The target was a bacterial serine/threonine protein kinase, possibly just one domain of it: MFSQTQTLNMAFPNQTIYNAGQAGQGTAPATVDFVALSPNEYNVTEAQGTATFPISGISKVRNNDGGTTFNGEVRAVTDGFKPSDGQQIKVSLVLRDKQGAIIYGEMAFVDWPDNGQSMPFSILVYDLPDYTSYESYAQIW

The starting binder was a nanobody of 114 residues: QVQLVESGGGLVQVGGSLRLSCVVSGSISSLLGMGWYRQAPGKRREMVADIYRFGITNYAGSVKGRFTISRDNAKKTSYLQMNNVKPEDTGVYYCRLMTRSTYWGQGTQVTVSS

A model of the two together, with the target as the first chain:
């Protein structure tokens, strides 16, 4: 048995966050349990306002070296939220098998765009598993 | 043009230690996320460790407690300290830079022998 912890820096109410990470010791476990740990109450600050991060233009290109580059654009649409200096957006690439299960993930980090601007991202991946679909999601970081 | 150059790989005895370095060169305004992946023969590249702004880190379960990722932003360098290495740690270790465009290094071989 082993466990892995990932920290979410920030989340908005009613937000769905997709996480496609790797965990393992070579052999797939019989069961996987996910536990959401509550933040310490003394360290919790509720965000003022919210933001969403629409993604558009998702496409892929096979490179000559055998890698694949997934391209897209992301915006920040705020409703009262004011980003901190250096606020970032985490863009995740998610690959799914034919049953819809997430089987692979990668990420890129984008500086907070000026209001209304689309920011391009490019995610280079090697040694892709057999996947049926791909999509990208974005979350505040 | 951004380039990532790994160094510090080589042969290490079981239970030993090794430190990998990754230097980022080229025109880049900020280091947003950096990581280390590894690839054993016949397997896909797997995440080993990531480091983000504010010092947030992630580790693969197989290396947690043995490996430590760190970075020096002034030197544009990421480090992977590998302690108490095991045979299953053998593979090619790739540096990864996660800005809005992601980049990979060419890899450095780590071989753990008894």
């Amino acid at each position: 048995m082993f466990s892995q912890t990932q920290t979410l820096n920030m989340a908005f109410p009613n937000q769905t966050i997709y996480n496609a990470g790797q965990a393992g010791q070579g052999t797939a476990p019989a069961t996987v349990d996910f536990v959401a740990l509550s933040p310490n109450e003394y360290n919790v600050t509720e965000a003022q306002g919210t933001a969403t991060f629409p993604i558009s233009g998702i496409s892929k290109v096979r490179n000559n070296d055998g890698g694949t580059t997934f391209n897209g654009e992301v915006r920040a649409v705020t409703d009262g939220f004011k980003p901190s200096d250096g606020q970032q957006i985490k863009v995740s690439l998610v690959l799914r098998d034919k049953q819809g299960a997430i089987i692979y993930g990668e990420m890129a980090f984008v500086d907070w765009p000026d209001n209304g601007q689309s920011m391009p991202f490019s995610i280079l991946v090697y040694d892709l598993p057999d996947y049926t679909s791909y999509e990208s999601y974005a979350q505040i970081w | 043009q951004v380039q990532l150059v790994e160094s510090g790989g080589g042969l290490v005895q079981v239970g030993g230690s090794l430190r990998l370095s990754c230097v980022v060169s080229g025109s880049i305004s900020s280091l947003l996320g950096m990581g280390w992946y590894r690839q054993a023969p016949g397997k896909r590249r797997e995440m080993v460790a990531d480091i983000y702004r504010f010092g947030i880190t992630n580790y693969a379960g197989s290396v947690k407690g043995r490996f430590t990722i760190s970075r020096d932003n002034a030197k544009k360098t990421s480090y992977l300290q590998m302690n108490n290495v095991k045979p299953e740690d053998t593979g090619v270790y790739y540096c990864r830079l996660m800005t809005r465009s992601t980049y990979w290094g060419q890899g450095t071989q780590v071989t753990v022998s008894s």

The site lay mainly on the target's strands, at Q88, E106 to D111 and M119 to L124, with loop residues including Q4, G86, Y126, D127 and W141. The nanobody's CDR3 paired its backbone with target F109 and S122, CDR1 and CDR2 gathered around target Q88, M107 and F109, and the framework reached target E106, Y126 and D127. Numbering is sequential along each chain rather than by an antibody scheme, and all substitutions were in the binder. Every structure and binding outcome here was computed, and none was measured in an experiment.

Round 1 introduced L32Y, F54L, R96H and T102H, and predicted binding fell far below that of the starting design, the first parent sequence. No reliable complex emerged. In the parent, CDR3 residue R96 had formed a salt bridge with target E106, while T102 had fitted against target A108 and I123. Histidine, mostly neutral and bulkier than threonine, may have suited neither position, although the four substitutions could not be separated.

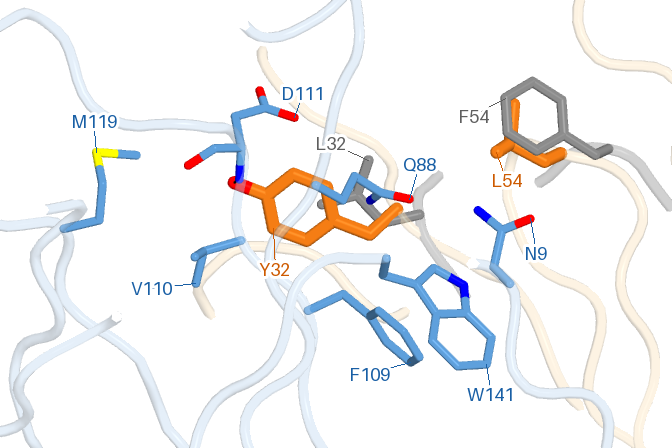
L32Y and F54L near target N9, Q88 and F109, with old side chains in gray, new ones in orange and target residues in blue. Dashes in these pictures mark polar contacts in a single prediction; the discussion ignores those that don't recur across predictions.

In round 2, L32N and I56L strengthened predicted binding. In CDR1, N32 stayed against target Q88 and F109 and added a hydrogen bond to Q88, which a leucine side chain cannot make. In CDR2, I56 had only grazed target N9, whereas L56 rested on target T7 and W141. Binder S30 also gained a hydrogen bond to target D111, while R100 lost one to the backbone of target P120. Either substitution could have supplied the benefit, and both entered the parent sequence.

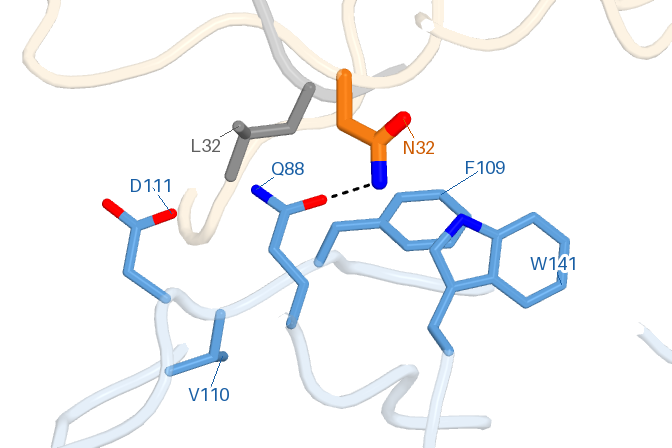
L32N beside target Q88, F109 and W141.

Carrying R100I, S101Y and T102I in round 3, the binder was predicted to bind far worse than the parent sequence, which was kept. It could not be placed with confidence. R100 and T102 had provided backbone pairing with target F109 and S122, and this run of bulky hydrophobic side chains may have been hard to fit so close to the target's strands.

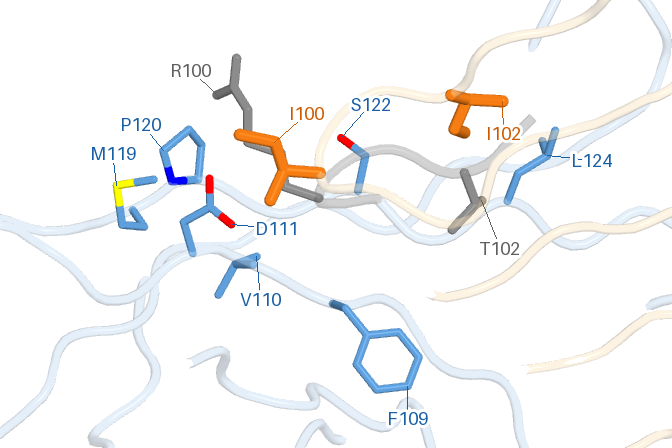
R100I and T102I among target F109, V110, S122 and L124.

The round 4 pair, R96Y and T99Y, was computed to be strongly unfavorable and was dropped. The binding geometry became uncertain. Tyrosine could not replace the charge that R96 had offered target E106, and a ring at binder position 99 may have crowded the backbone pairing with target F109.

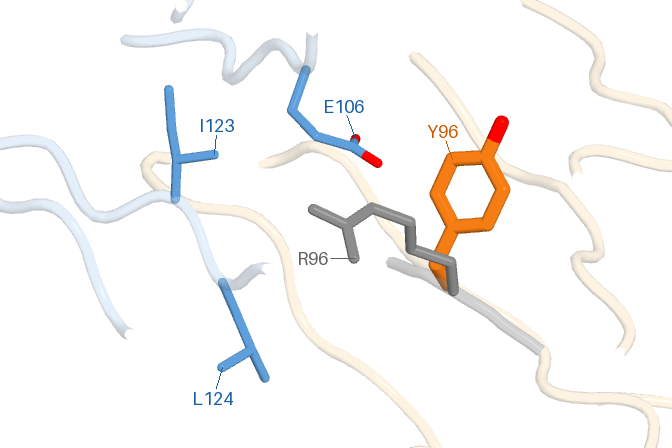
R96Y with target E106, I123 and L124.

Following S30N, G33L, L56I and S101G in round 5, the modelled complex showed severely impaired binding, and the parent sequence stood. S30 had hydrogen-bonded to target D111 and L56 had lain on target T7 and W141, while G33 and S101 had made little contact. Glycine at 101 might have loosened the CDR3 strand, but without a trustworthy structure the cause remained open.

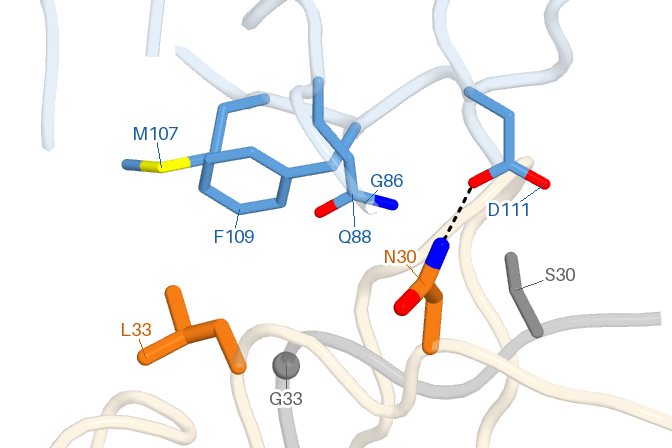
S30N and G33L near target Q88, M107, F109 and D111.

After S30R, Y52F and N58I in round 6, predicted binding moved neither up nor down to any real extent, so the parent sequence stayed. R30 formed a salt bridge with target D111 and leaned on target Q88, and I58 met target Q4 and Q6. F52 preserved the tyrosine's packing on target M107, F109 and W141, so those contacts did not need the hydroxyl. The gains may have been offset as binder Y37 lost its hydrogen bond to target E106 and L56 left target T7.

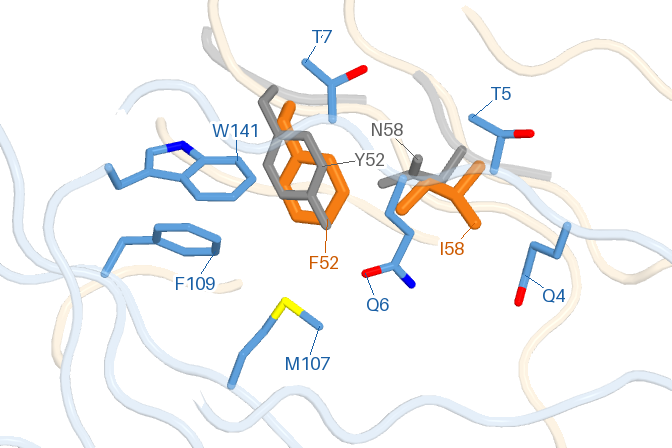
Y52F and N58I with target Q4, Q6, M107, F109 and W141.

In round 7, G33M, Y52L and L56Y weakened predicted binding and were not retained. M33 reached target M107 and F109, but L52 gave up both and held only target W141. Y56 kept target T7 while losing W141, and the bond from binder Y37 to target E106 disappeared. Methionine nearby apparently did not make up for these losses, including that of the broad aromatic ring at 52.

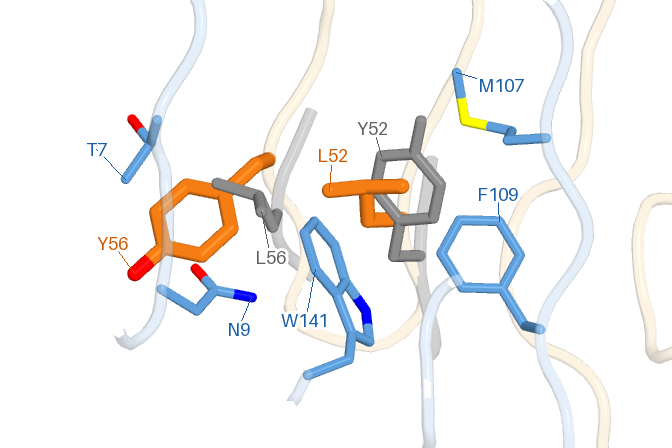
Y52L and L56Y beside target T7, M107, F109 and W141.

With N32M, Y52N, R53A and L56F in round 8, the binder was expected to bind far worse than the parent sequence, and the set was discarded. No dependable arrangement was found. The substitutions removed the amide that had bonded to target Q88, the ring covering target M107 and F109, and the arginine that had reached the backbone of target G86. Any of these could have mattered.

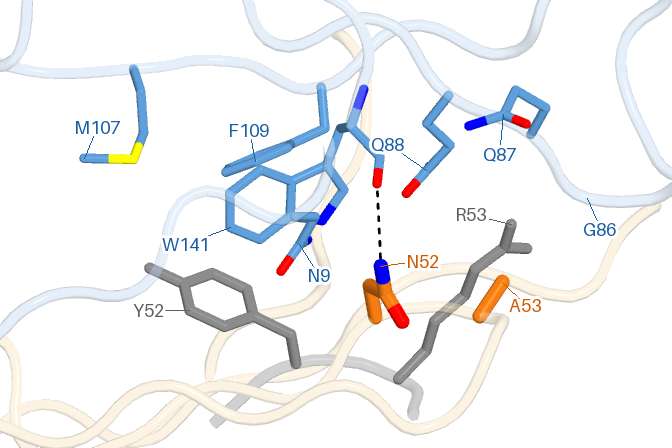
Y52N and R53A near target G86, Q88, M107 and F109.

Round 9 combined S30Y, Y52H and L56H, which were predicted to be highly unfavorable and were left behind. The binder shifted on the target. Y30 found no stable partner in place of the serine's bond to target D111, H52 retained only target W141, and H56 merely brushed target T7. The more polar histidines were probably poor matches for this largely hydrophobic surface, and new contacts elsewhere did not compensate.

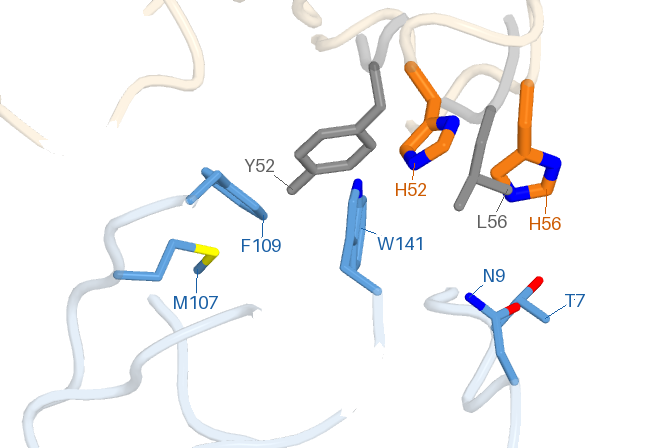
Y52H and L56H with target T7, M107, F109 and W141.

Following N32D, Y52F, R53S and S101A in round 10, the complex showed poorer predicted binding, leaving the parent sequence in place. D32 still lay against target Q88 and F109 but no longer hydrogen-bonded to Q88. The short S53 lost the arginine's hold on target G86 and Q88, and binder S30 let go of target D111. F52 and A101 behaved like their predecessors, which pointed toward the lost polar contacts.

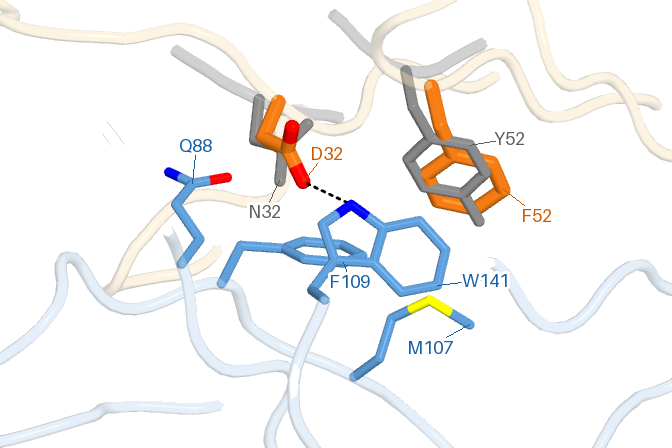
Y52F and N32D beside target Q88, M107, F109 and W141.

Round 11 brought Y52F, R53S and R100Q, and computed binding moved downward, so none was kept. F52 maintained its packing. Q100 preserved the backbone pairing and the contact with target V110, and added a hydrogen bond to the backbone of target P120. S53 again lost target G86 and Q88, making it the likeliest cause, though it was never tested alone.

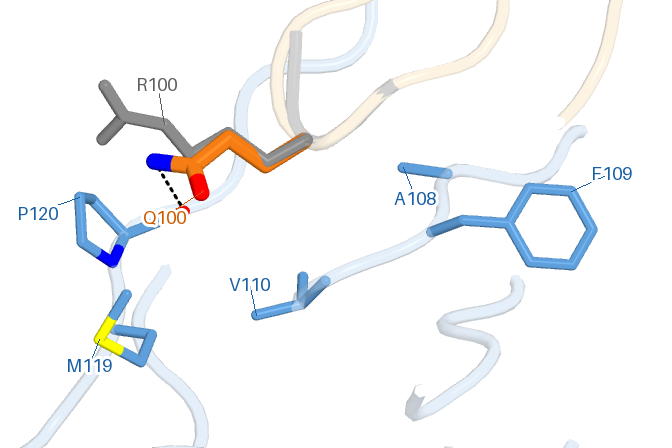
R100Q among target F109, V110, M119 and P120.

In round 12, N58H, T99W, R100L and T102V greatly weakened predicted binding and were rejected. The binder's placement was unresolved. N58 had been peripheral, but the other three residues had paired with the target's strands. Tryptophan added considerable bulk there, and leucine and valine removed polar groups, any of which might have disturbed that pairing.

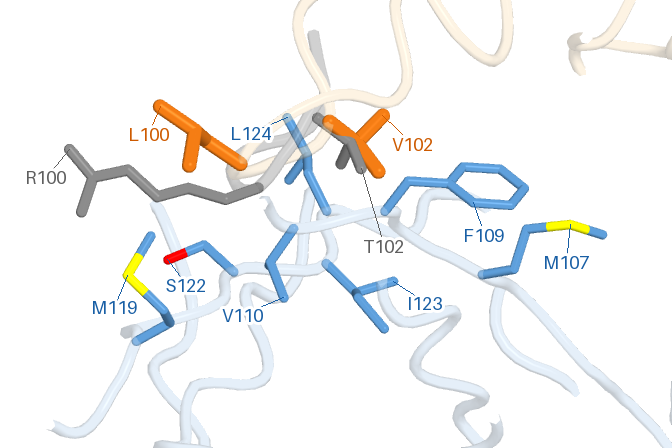
R100L and T102V near target F109, V110, S122 and L124.

Carrying L56N, Y59R, R100K and S101A in round 13, the binder was predicted to bind much like the parent sequence, which was retained. K100 reproduced the arginine's contacts, and A101 remained at the fringe of target S122. N56 surrendered the leucine's packing, perhaps balanced by new hydrogen bonds from binder N58 and the R59 backbone to target Q4, and from binder N32 to target W141.

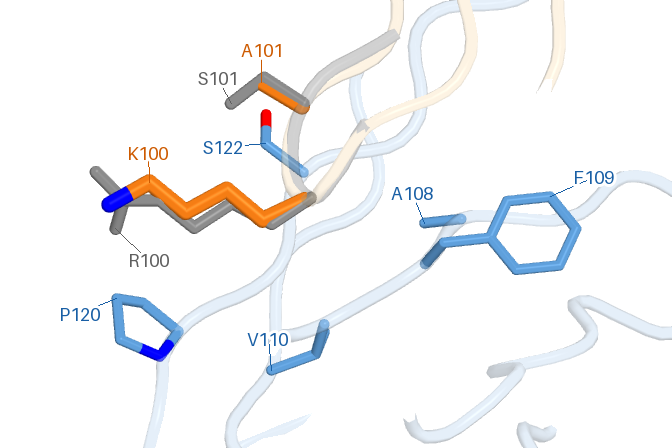
R100K and S101A with target F109, V110, P120 and S122.

The round 14 set, S30R, G33L and S101F, was computed to be favorable and joined the parent sequence. R30 formed a salt bridge with target D111 and took over the contacts with target G86 and Q88 that binder R53 released. L33 settled on target F109 and F101 on target F121 and S122, where glycine and serine had hardly reached the target. Binder R100 also gained contacts with target M119 and P120. Since S30R had been part of a neutral set in round 6, the added hydrophobic packing plausibly contributed.

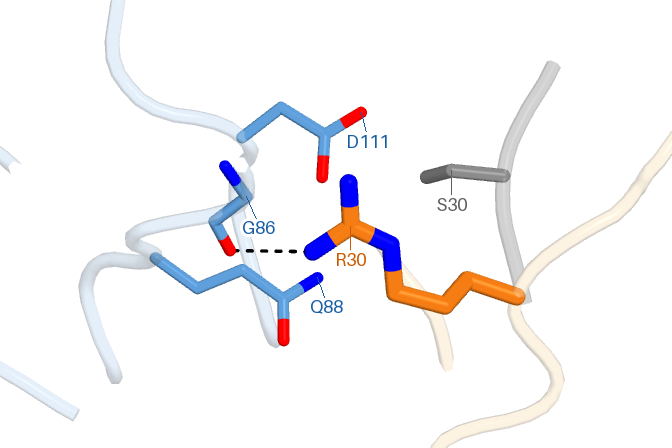
S30R beside target G86, Q88 and D111.

Following Y52R, F101V and T102S in round 15, the modelled complex showed impaired binding, and the parent sequence held. R52 lost target M107 and F109, and the smaller V101 no longer reached target F121. S102 kept the threonine's contacts, so removal of the two aromatic rings was the more likely explanation.

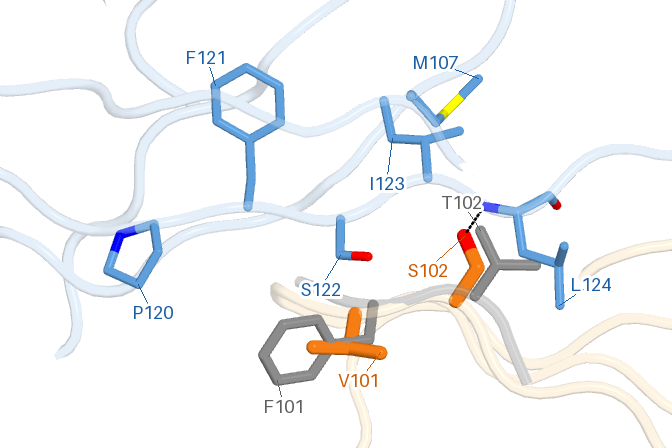
T102S and F101V near target F121, S122, I123 and L124.

After I28V, N58I, M98A and R100Q in round 16, predicted binding moved upward, and all four were carried forward. Position 28 had no lasting target contact before or after. I58 exchanged a hydrogen bond with target Q4 for packing, and binder K64 gained a bond to the backbone of target S3. A98 largely withdrew from target M107 and F109, while Q100 kept its hydrogen bonds but shed the arginine's packing. The contacts did not readily explain the improvement.

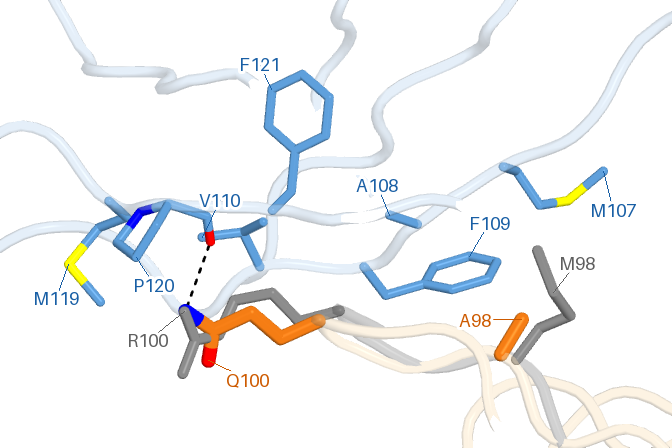
R100Q and M98A among target M107, F109, V110 and P120.

In round 17, S29N and L33M left predicted binding essentially as it was and were not adopted. N29, like the serine, only skimmed target D111. M33 kept the leucine's contact with target M107 but lost F109, at no evident cost.

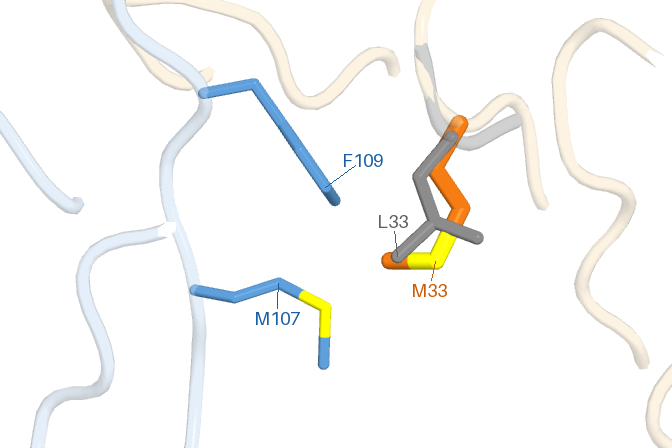
L33M beside target M107 and F109.

The best design came from round 16 and was predicted to bind far better than the start, with a confidently modelled interface. It carried I28V, S30R, L32N, G33L, I56L, N58I, M98A, R100Q and S101F: QVQLVESGGGLVQVGGSLRLSCVVSGSVSRLNLMGWYRQAPGKRREMVADIYRFGLTIYAGSVKGRFTISRDNAKKTSYLQMNNVKPEDTGVYYCRLATQFTYWGQGTQVTVSS

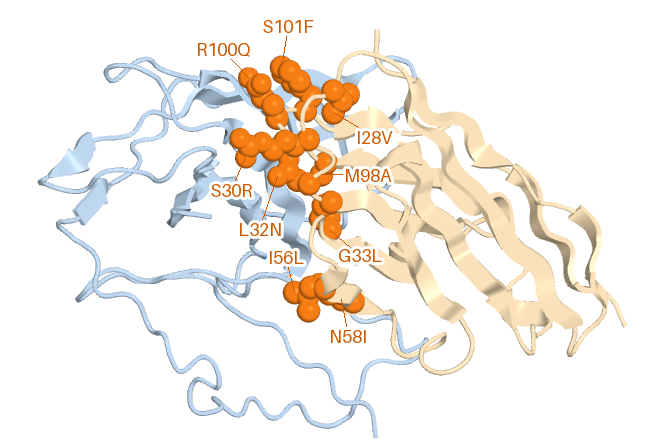
The final complex, with the target in pale blue, the binder in pale orange and side chains that differ from the start as orange spheres.

Overall, the predictions favored a binder whose positions 99, 100 and 102 paired through the backbone with target F109 and S122. They favored R96 opposite target E106, supported by framework Y37, with Q39, R44, R45 and W104 along target L124 to P129. Position 100 accepted long polar side chains (arginine, lysine or glutamine), while phenylalanine at 101 reached target F121. The target's M107, F109 and W141 patch was best covered by tyrosine or phenylalanine at 52, with leucine or methionine alongside at 33. Around target G86 and Q88, the preference was for asparagine at 32 and an arginine reaching in from 30 or 53.

The predictions disfavored sets that removed the charge at 96, put a large aromatic residue at 99, or placed hydrophobic residues at both 100 and 102. Sets with leucine, asparagine, histidine or arginine at 52 also fared poorly, as did those that shortened R53 with no arginine at 30. Because every round changed several residues, these preferences were inferred from combinations and remained untested one at a time.